# Substitutions in an antibody Fv against a mycobacterial AMP-binding enzyme

The target was an AMP-binding enzyme from Mycobacteriaceae, possibly a single domain of it.

Target sequence: EQVKIRGYRIELGEIRSALAGLDGIEQAAVIAREDSPGDKRLVGYVTESVTGAADPADIRARLGQRLPAYMVPAAVVVLDALPLTVNGKLNVRALPAPEYIEREKYCAP

Starting Fv: VH: QVQLVQSGAEVRKPGASVKVSCKASGDGFIYYAYSWVRQAPGQGLEWMGSIFPYLGRIAYAQKFQGRVTITADESTSTAYMELSSLRSEDTAIYYCARGGLLRKFLASWGKGTLVTVSS VL: DIQMTQSPSTLSASIGDRVTITCRASEGIYKALAWYQQKPGKAPKLLIYKASTLQSGAPSRFSGSGSGTDFTLTISSLQPDDFATYYCQQFFSDRSTFGGGTKLEIK

The predicted pose of the binder on its target:
Amino acid sequence: EQVKIRGYRIELGEIRSALAGLDGIEQAAVIAREDSPGDKRLVGYVTESVTGAADPADIRARLGQRLPAYMVPAAVVVLDALPLTVNGKLNVRALPAPEYIEREKYCAP
Amino acid sequence: QVQLVQSGAEVRKPGASVKVSCKASGDGFIYYAYSWVRQAPGQGLEWMGSIFPYLGRIAYAQKFQGRVTITADESTSTAYMELSSLRSEDTAIYYCARGGLLRKFLASWGKGTLVTVSS
Amino acid sequence: DIQMTQSPSTLSASIGDRVTITCRASEGIYKALAWYQQKPGKAPKLLIYKASTLQSGAPSRFSGSGSGTDFTLTISSLQPDDFATYYCQQFFSDRSTFGGGTKLEIK
Repeated sequence: EQVKIRGYRIELGEIRSALAGLDGIEQAAVIAREDSPGDKRLVGYVTESVTGAADPADIRARLGQRLPAYMVPAAVVVLDALPLTVNGKLNVRALPAPEYIEREKYCAP
Repeated sequence: QVQLVQSGAEVRKPGASVKVSCKASGDGFIYYAYSWVRQAPGQGLEWMGSIFPYLGRIAYAQKFQGRVTITADESTSTAYMELSSLRSEDTAIYYCARGGLLRKFLASWGKGTLVTVSS
Repeated sequence: DIQMTQSPSTLSASIGDRVTITCRASEGIYKALAWYQQKPGKAPKLLIYKASTLQSGAPSRFSGSGSGTDFTLTISSLQPDDFATYYCQQFFSDRSTFGGGTKLEIK
């Protein structure tokens, strides 16, 4: 599946496969979200092979070693399960909105 | 902003059973884990068990294994906890708590249901 | 089952103090730990999950740290609203367990 973000045509399946290939990841999904109007972002959702062991920042860093910067998700959310429909398709409406880690709003002046 | 609405207070005699309900507002009932946590007067929190309907997973604390039954009814968005063979030590507030969406830490809590076990 | 040991059981502190509460797991749980705050007569409230992630709406003076078996909840500058009982909970195992709680009282 392809999406268009800031002029790039992005294959979500390529990102999902790279995520799933990382040590400690059991399952992975990737979607484009528009949580602010006009601001499409890639978000990865992963399940852990070992509960409590995954670190979203580490996952993004390792993914950046394998993919071009524009393909690295803006956020990675760790879930206990991926929500699938009865047909085995990802239930996108059931996915939680992420907190985008790169956007620090709590800088104390 | 989910609300977890629990059934009202119960009084039971030793040896009886009690069934407490927990109705969840909002969509996506099966994608949350529902846990039961009790608190005896002046005591700490005690995890009793949980159900995660989407995963078909049910777990009980070792202490309650064999006495507690936790169920969920998607059609009514309601989780239930039944505790059998009641003793005076089971007098407590019984909380229903819901995980975050597809996550098991207890993000939302009901107000609790007082269960009193007395002769 | 995994035992969670909290210390201290009771802590007296003054407004403005830095407060540290600890929680120890009987075996390694990575970061599968949450912290809850409970005020008298009220249901518990989630403060921190995955050992260090602050729940949306929780005050920034709360922080969590630790991995494996040793975990810490820190309040950087104690406020009147913070006098409560605090519980840790492991969710590493399907059979979750709570710590015994730490009651934080006004000195």

The site lay mostly in loops and took in three stretches: Glu48 to Ala54, Val77 to Leu84, and Asn91 to Glu99. Below, H: and L: mark the antibody's heavy and light chains, unprefixed residues belong to the target, and numbering is sequential along each chain. All structures and outcomes were computed, and none came from an assay. Each candidate was compared with its parent, the best design up to that point.

## Candidate 1

The substitutions were H:lysine 104 to arginine, L:alanine 32 to tryptophan, L:serine 56 to lysine and L:phenylalanine 92 to tryptophan. H:Lys104 had hydrogen-bonded to Asp80 through its backbone and L:Phe92 had rested on Thr51, while L:Ala32 grazed Thr51 and Gly52, and L:Ser56 grazed Glu99. Predicted binding decreased sharply. No reliable pose emerged, though two tryptophans may have crowded the Thr51 loop.

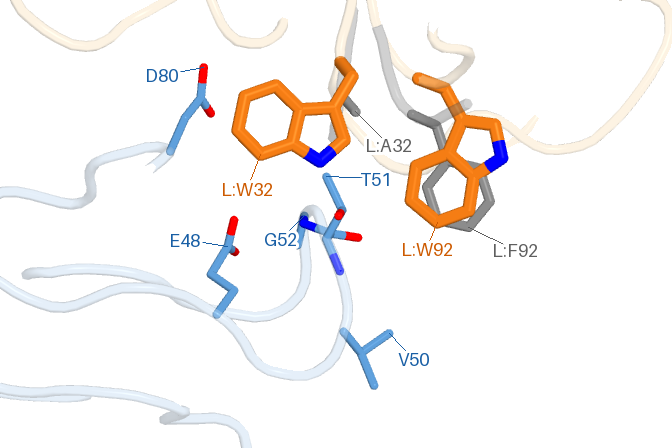
L:alanine 32 and L:phenylalanine 92 to tryptophan near Thr51 and Gly52, with old side chains gray, new ones orange and target residues blue. Throughout, dashed lines are the polar contacts of just the one model drawn; the text follows the consensus of the predictions, so the two can differ.

## Candidate 2

L:serine 56 to arginine, at the fringe near Glu99, accompanied L:phenylalanine 92 to leucine, against Thr51. Modelled binding was greatly weakened. The pose was uncertain; Thr51 may prefer a flat ring, but neither change was tested alone.

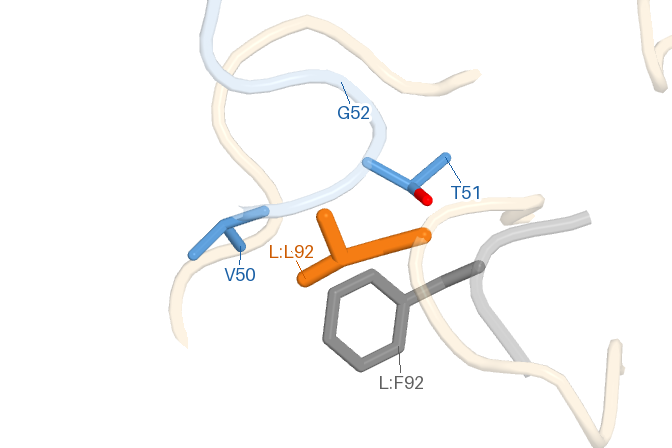
L:phenylalanine 92 to leucine beside Val50, Thr51 and Gly52.

## Candidate 3

This candidate combined H:tyrosine 31 to glutamate, H:leucine 55 to valine, H:leucine 101 to isoleucine and L:serine 56 to alanine. The tyrosine had covered Pro83 and Ala94 and hydrogen-bonded to Asn91; the others had met Ala81, Pro96 and, faintly, Glu99. The variant was expected to bind far more weakly. It could not be placed reliably, and the lost tyrosine was one plausible cause.

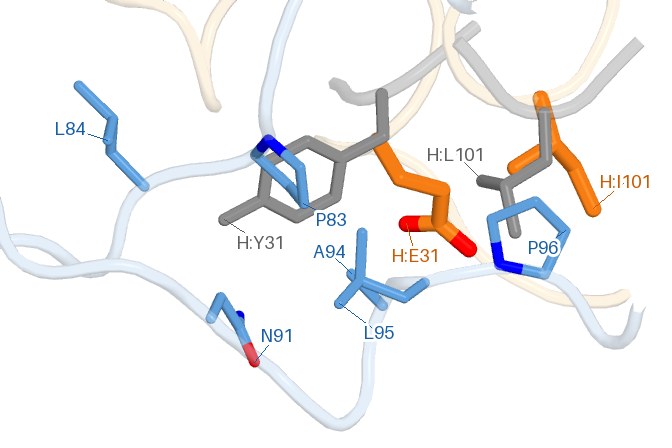
H:leucine 101 to isoleucine and H:tyrosine 31 to glutamate near Pro83, Asn91 and Pro96.

## Candidate 4

H:tyrosine 31 to aspartate alone replaced the side chain contacting Pro83, Asn91 and Ala94. It was predicted to be strongly affinity-reducing. Its contacts were unresolved, but a short, charged group probably could not cover proline and alanine as the ring had.

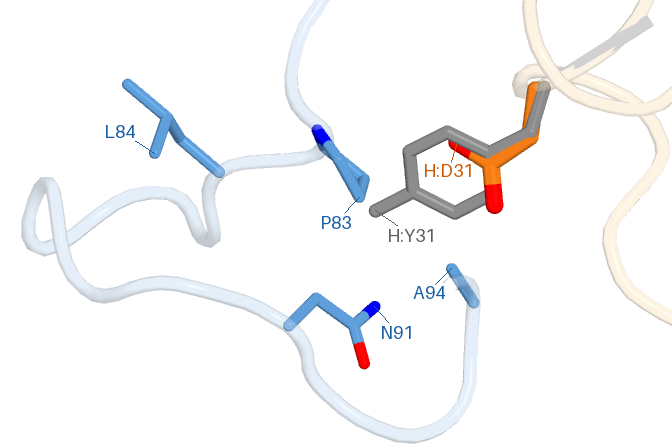
H:tyrosine 31 to aspartate, overlaid on the parent's pose near Pro83, Asn91 and Ala94.

## Candidate 5

H:tyrosine 31 to leucine and H:tyrosine 54 to serine came with L:isoleucine 29 to threonine and L:serine 56 to isoleucine. Both tyrosines had touched Pro83, and H:Tyr54 had hydrogen-bonded to the backbone of Leu82 and Leu84; the light-chain contacts were marginal. The computed effect was highly detrimental. No dependable pose was found, possibly because both rings had been stripped from Pro83.

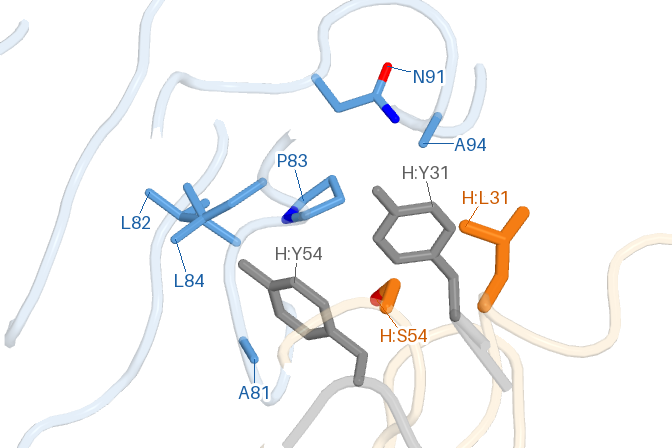
H:tyrosine 54 to serine and H:tyrosine 31 to leucine around Leu82, Pro83 and Leu84.

## Candidate 6

H:tyrosine 31 to phenylalanine altered the partner of Asn91, and H:leucine 102 to alanine shortened a side chain lying against Leu79 and Pro83. The pair made for a much worse predicted binder. With the pose in doubt, the missing hydroxyl, the smaller hydrophobic surface or both could have been responsible.

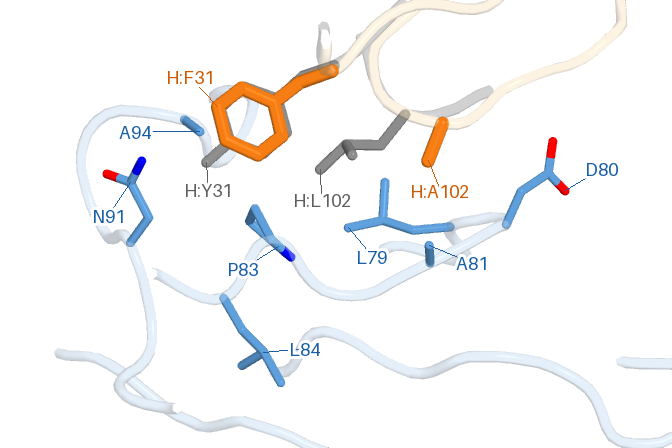
H:leucine 102 to alanine and H:tyrosine 31 to phenylalanine, overlaid on the parent's pose near Leu79, Pro83 and Asn91.

## Candidate 7

H:leucine 101 to arginine changed a CDR-H3 residue that had leaned on Pro96. Predicted binding increased greatly, and this became the parent. The arginine kept the Pro96 contact and hydrogen-bonded to the Ala94 backbone, although H:Tyr54 lost its packing against Leu82. Its long aliphatic stem probably did leucine's job while its polar tip reached a carbonyl.

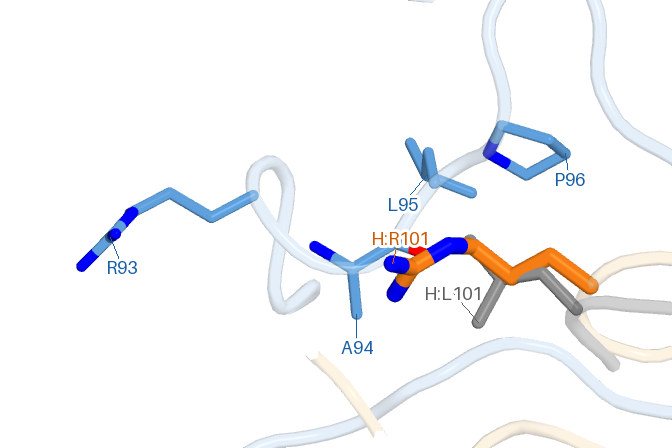
H:leucine 101 to arginine beside Ala94, Leu95 and Pro96.

## Candidate 8

The substitutions were H:tyrosine 31 to aspartate, H:tyrosine 54 to histidine, H:leucine 102 to tyrosine and H:arginine 103 to lysine. The first three positions had surrounded Pro83, and H:Arg103 had lain against Leu79. Modelled binding was severely weakened. No trustworthy pose resulted; the aspartate, already damaging alone, may have been enough.

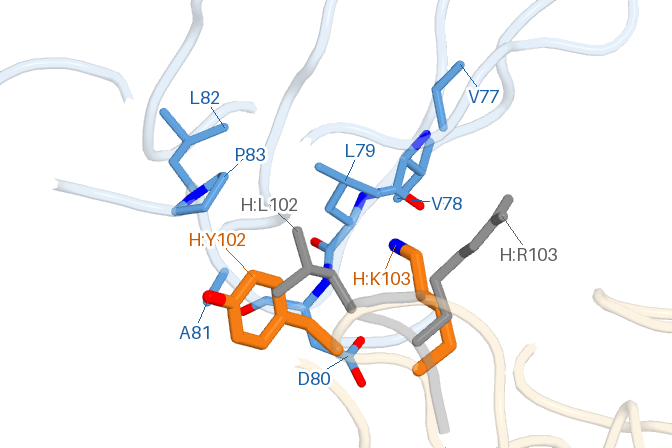
H:leucine 102 to tyrosine and H:arginine 103 to lysine, overlaid on the parent's pose near Leu79 and Pro83.

## Candidate 9

H:arginine 101 to proline and H:leucine 102 to glycine replaced neighbors that together contacted Leu79, Asp80, Pro83, Ala94 and Pro96. Far weaker binding was expected. The placement was unreliable, but the pair likely sacrificed packing and altered the shape of CDR-H3.

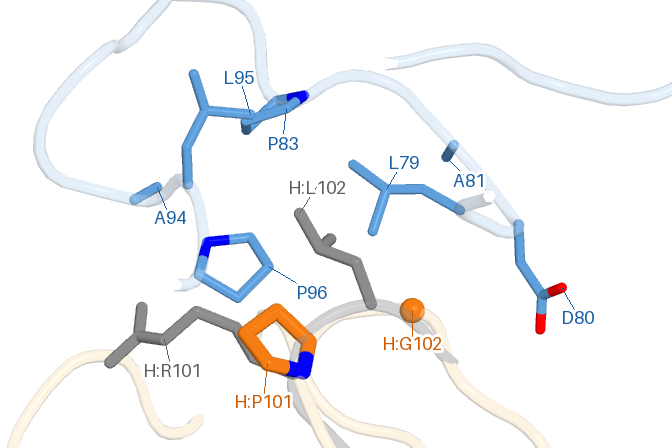
H:leucine 102 to glycine and H:arginine 101 to proline, overlaid on the parent's pose near Leu79, Pro83 and Pro96.

## Candidate 10

H:tyrosine 54 to phenylalanine and H:arginine 103 to proline joined L:alanine 32 to phenylalanine and L:phenylalanine 91 to leucine. The tyrosine had bonded to Leu82 and Leu84, the arginine had touched Leu79, and both light-chain residues had brushed Thr51. The set was predicted to be strongly affinity-reducing. Without a settled pose, the lost hydroxyl and a proline-constrained loop remained only possible explanations.

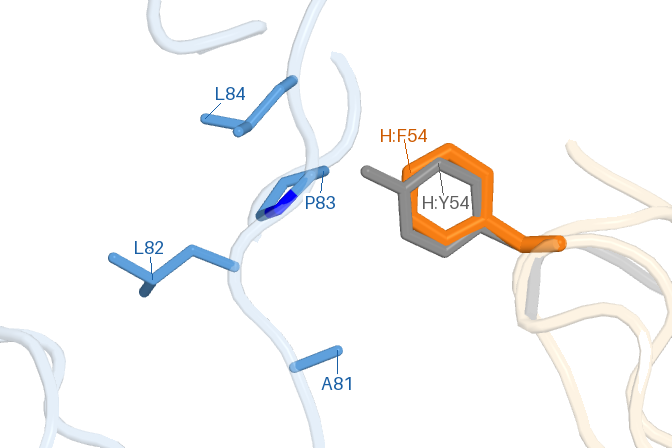
H:tyrosine 54 to phenylalanine, overlaid on the parent's pose beside Leu82, Pro83 and Leu84.

## Candidate 11

H:tyrosine 54 to valine removed a ring on Pro83 and a hydrogen-bond partner for the Leu82 and Leu84 backbone. The computed effect was detrimental. Valine made no lasting contact, presumably being too short, and a new contact between H:Leu102 and Ala81 did not compensate.

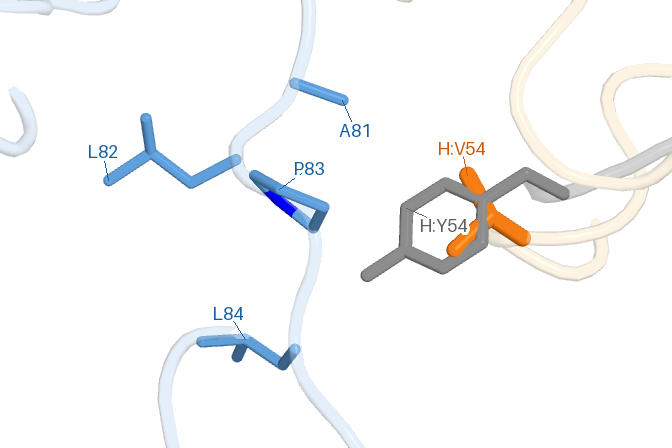
H:tyrosine 54 to valine beside Leu82, Pro83 and Leu84.

## Candidate 12

This candidate carried H:tyrosine 34 to phenylalanine, H:leucine 55 to lysine, H:arginine 57 to lysine and H:lysine 104 to arginine. Of these, only H:Leu55 and H:Lys104 had made steady contacts, with Ala81 and Asp80 respectively. The result was a better predicted binder, and all four were carried forward. H:Arg104 formed a salt bridge with Asp80, H:Lys55 stayed against Ala81, and H:Tyr54 regained its Leu82 packing. The bridge may have helped, though its contribution was not isolated.

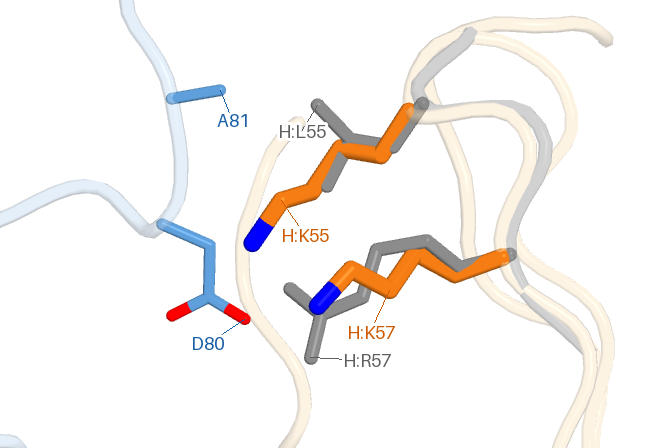
H:leucine 55 and H:arginine 57 to lysine, shown with Asp80 and Ala81.

## Candidate 13

The substitutions were H:lysine 55 to arginine, H:arginine 101 to leucine, H:alanine 107 to valine and L:lysine 50 to valine. H:Lys55 had touched Ala81, H:Arg101 had bonded to Ala94, and L:Lys50 had held Glu48 by a salt bridge and Ala54 by a hydrogen bond. Predicted binding decreased. H:Arg55 gained a bridge to Asp80, but H:Leu101 offered only packing and neither valine engaged the target. The lost polar contacts probably outweighed the gain.

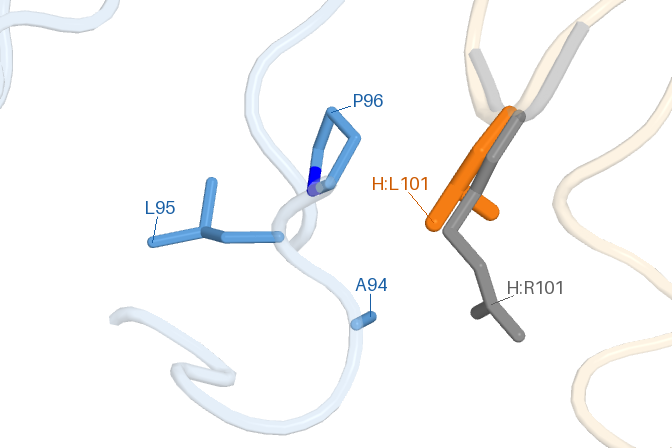
H:arginine 101 to leucine beside Ala94, Leu95 and Pro96.

## Candidate 14

H:alanine 33 to threonine and H:glycine 100 to alanine changed residues without persistent target contacts. Modelled binding improved, and both were kept. Neither new residue engaged the target, but H:Arg103 reached Pro96, and H:Arg104 traded packing against Asp80 for a hydrogen bond from its backbone. The benefit was probably indirect, perhaps through loop shape.

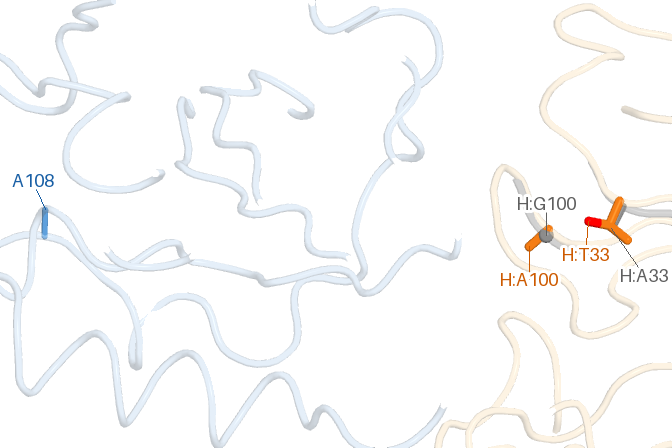
H:glycine 100 to alanine and H:alanine 33 to threonine, shown with the target's Ala108.

## Candidate 15

H:arginine 104 to tyrosine came with L:isoleucine 29 to alanine, L:serine 56 to leucine and L:phenylalanine 91 to tyrosine. The arginine had bonded to Asp80, while the others had skimmed Thr51 or Glu99. The variant was expected to bind much more weakly. H:Tyr104 kept the backbone bond and lay against Asp80, but H:Arg101 lost packing with Ala94 and H:Arg103 with Pro96, suggesting a disturbed CDR-H3.

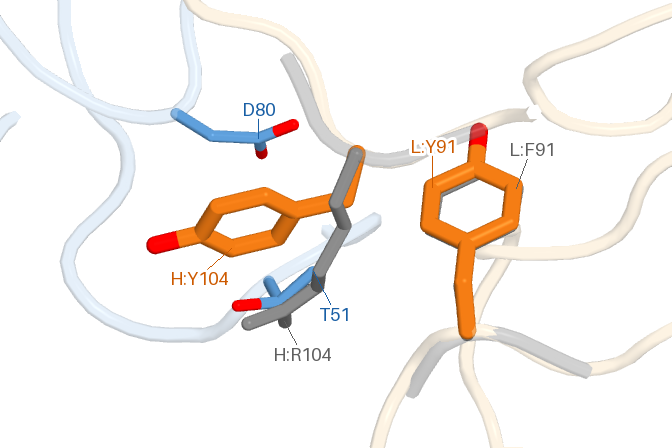
H:arginine 104 and L:phenylalanine 91 to tyrosine near Asp80 and Thr51.

## Candidate 16

H:arginine 104 to asparagine and L:phenylalanine 92 to glycine replaced partners of Asp80 and Thr51. The pair was predicted to reduce affinity steeply. The backbone bond to Asp80 survived, but glycine left Thr51, H:Tyr54 lost packing with Leu82, and H:Arg103 left Pro96. Losing the ring, the positive charge near Asp80 or both probably mattered.

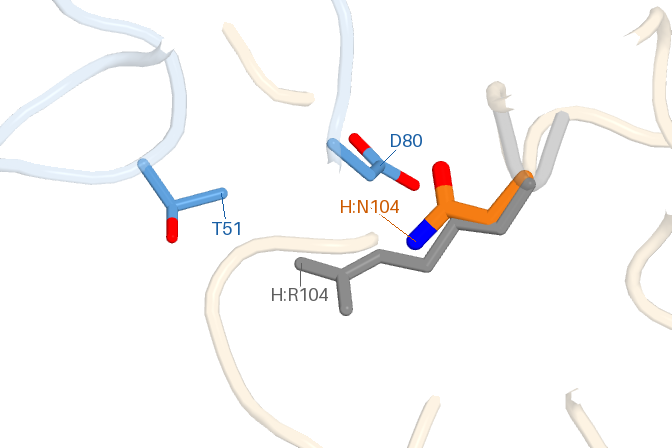
H:arginine 104 to asparagine, shown with Asp80 and Thr51.

## Candidate 17

L:lysine 31 to asparagine changed a residue joined to Gly52 by a backbone-to-backbone hydrogen bond. The computed effect was about neutral, so the parent stayed. Asparagine kept that bond and added others to the Gly52 and Ala54 backbone. Elsewhere, L:Lys50 reached Val78 and H:Tyr54 lost packing with Leu82. The new bonds may merely have replaced bonds to water.

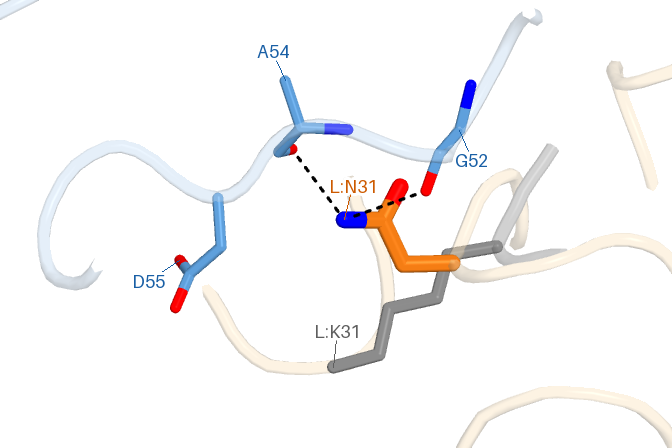
L:lysine 31 to asparagine beside Gly52, Ala54 and Asp55.

## Final design and target preferences

Candidate 14 was the best overall, with a confidently modelled interface and far better predicted binding than the start. It carried H:Thr33, H:Phe34, H:Lys55, H:Lys57, H:Ala100, H:Arg101 and H:Arg104, with the light chain unchanged.

Final Fv: VH: QVQLVQSGAEVRKPGASVKVSCKASGDGFIYYTFSWVRQAPGQGLEWMGSIFPYKGKIAYAQKFQGRVTITADESTSTAYMELSSLRSEDTAIYYCARGARLRRFLASWGKGTLVTVSS VL: DIQMTQSPSTLSASIGDRVTITCRASEGIYKALAWYQQKPGKAPKLLIYKASTLQSGAPSRFSGSGSGTDFTLTISSLQPDDFATYYCQQFFSDRSTFGGGTKLEIK

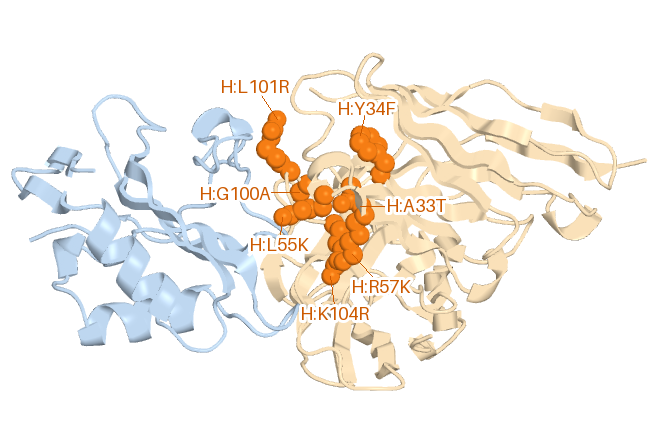
The final complex, with the target pale blue, the binder pale orange and side chains that differ from the start as orange spheres.

The predictions favored side chains that covered the target's prolines while hydrogen-bonding nearby: tyrosines at H:31 and H:54 around Pro83, and arginine at H:101 against Pro96 and the Ala94 backbone. Evidence from combined substitutions also favored leucine at H:102 over Leu79 and Pro83, a positive residue at H:104 near Asp80, lysine at L:50 opposite Glu48, and phenylalanine at L:92 on Thr51.

They disfavored an acid at H:31 and a short side chain at H:54. Less certainly, they also argued against proline or glycine in the contacting part of CDR-H3 and bulky rings at L:32. Extra hydrogen bonds alone did not guarantee better predicted binding.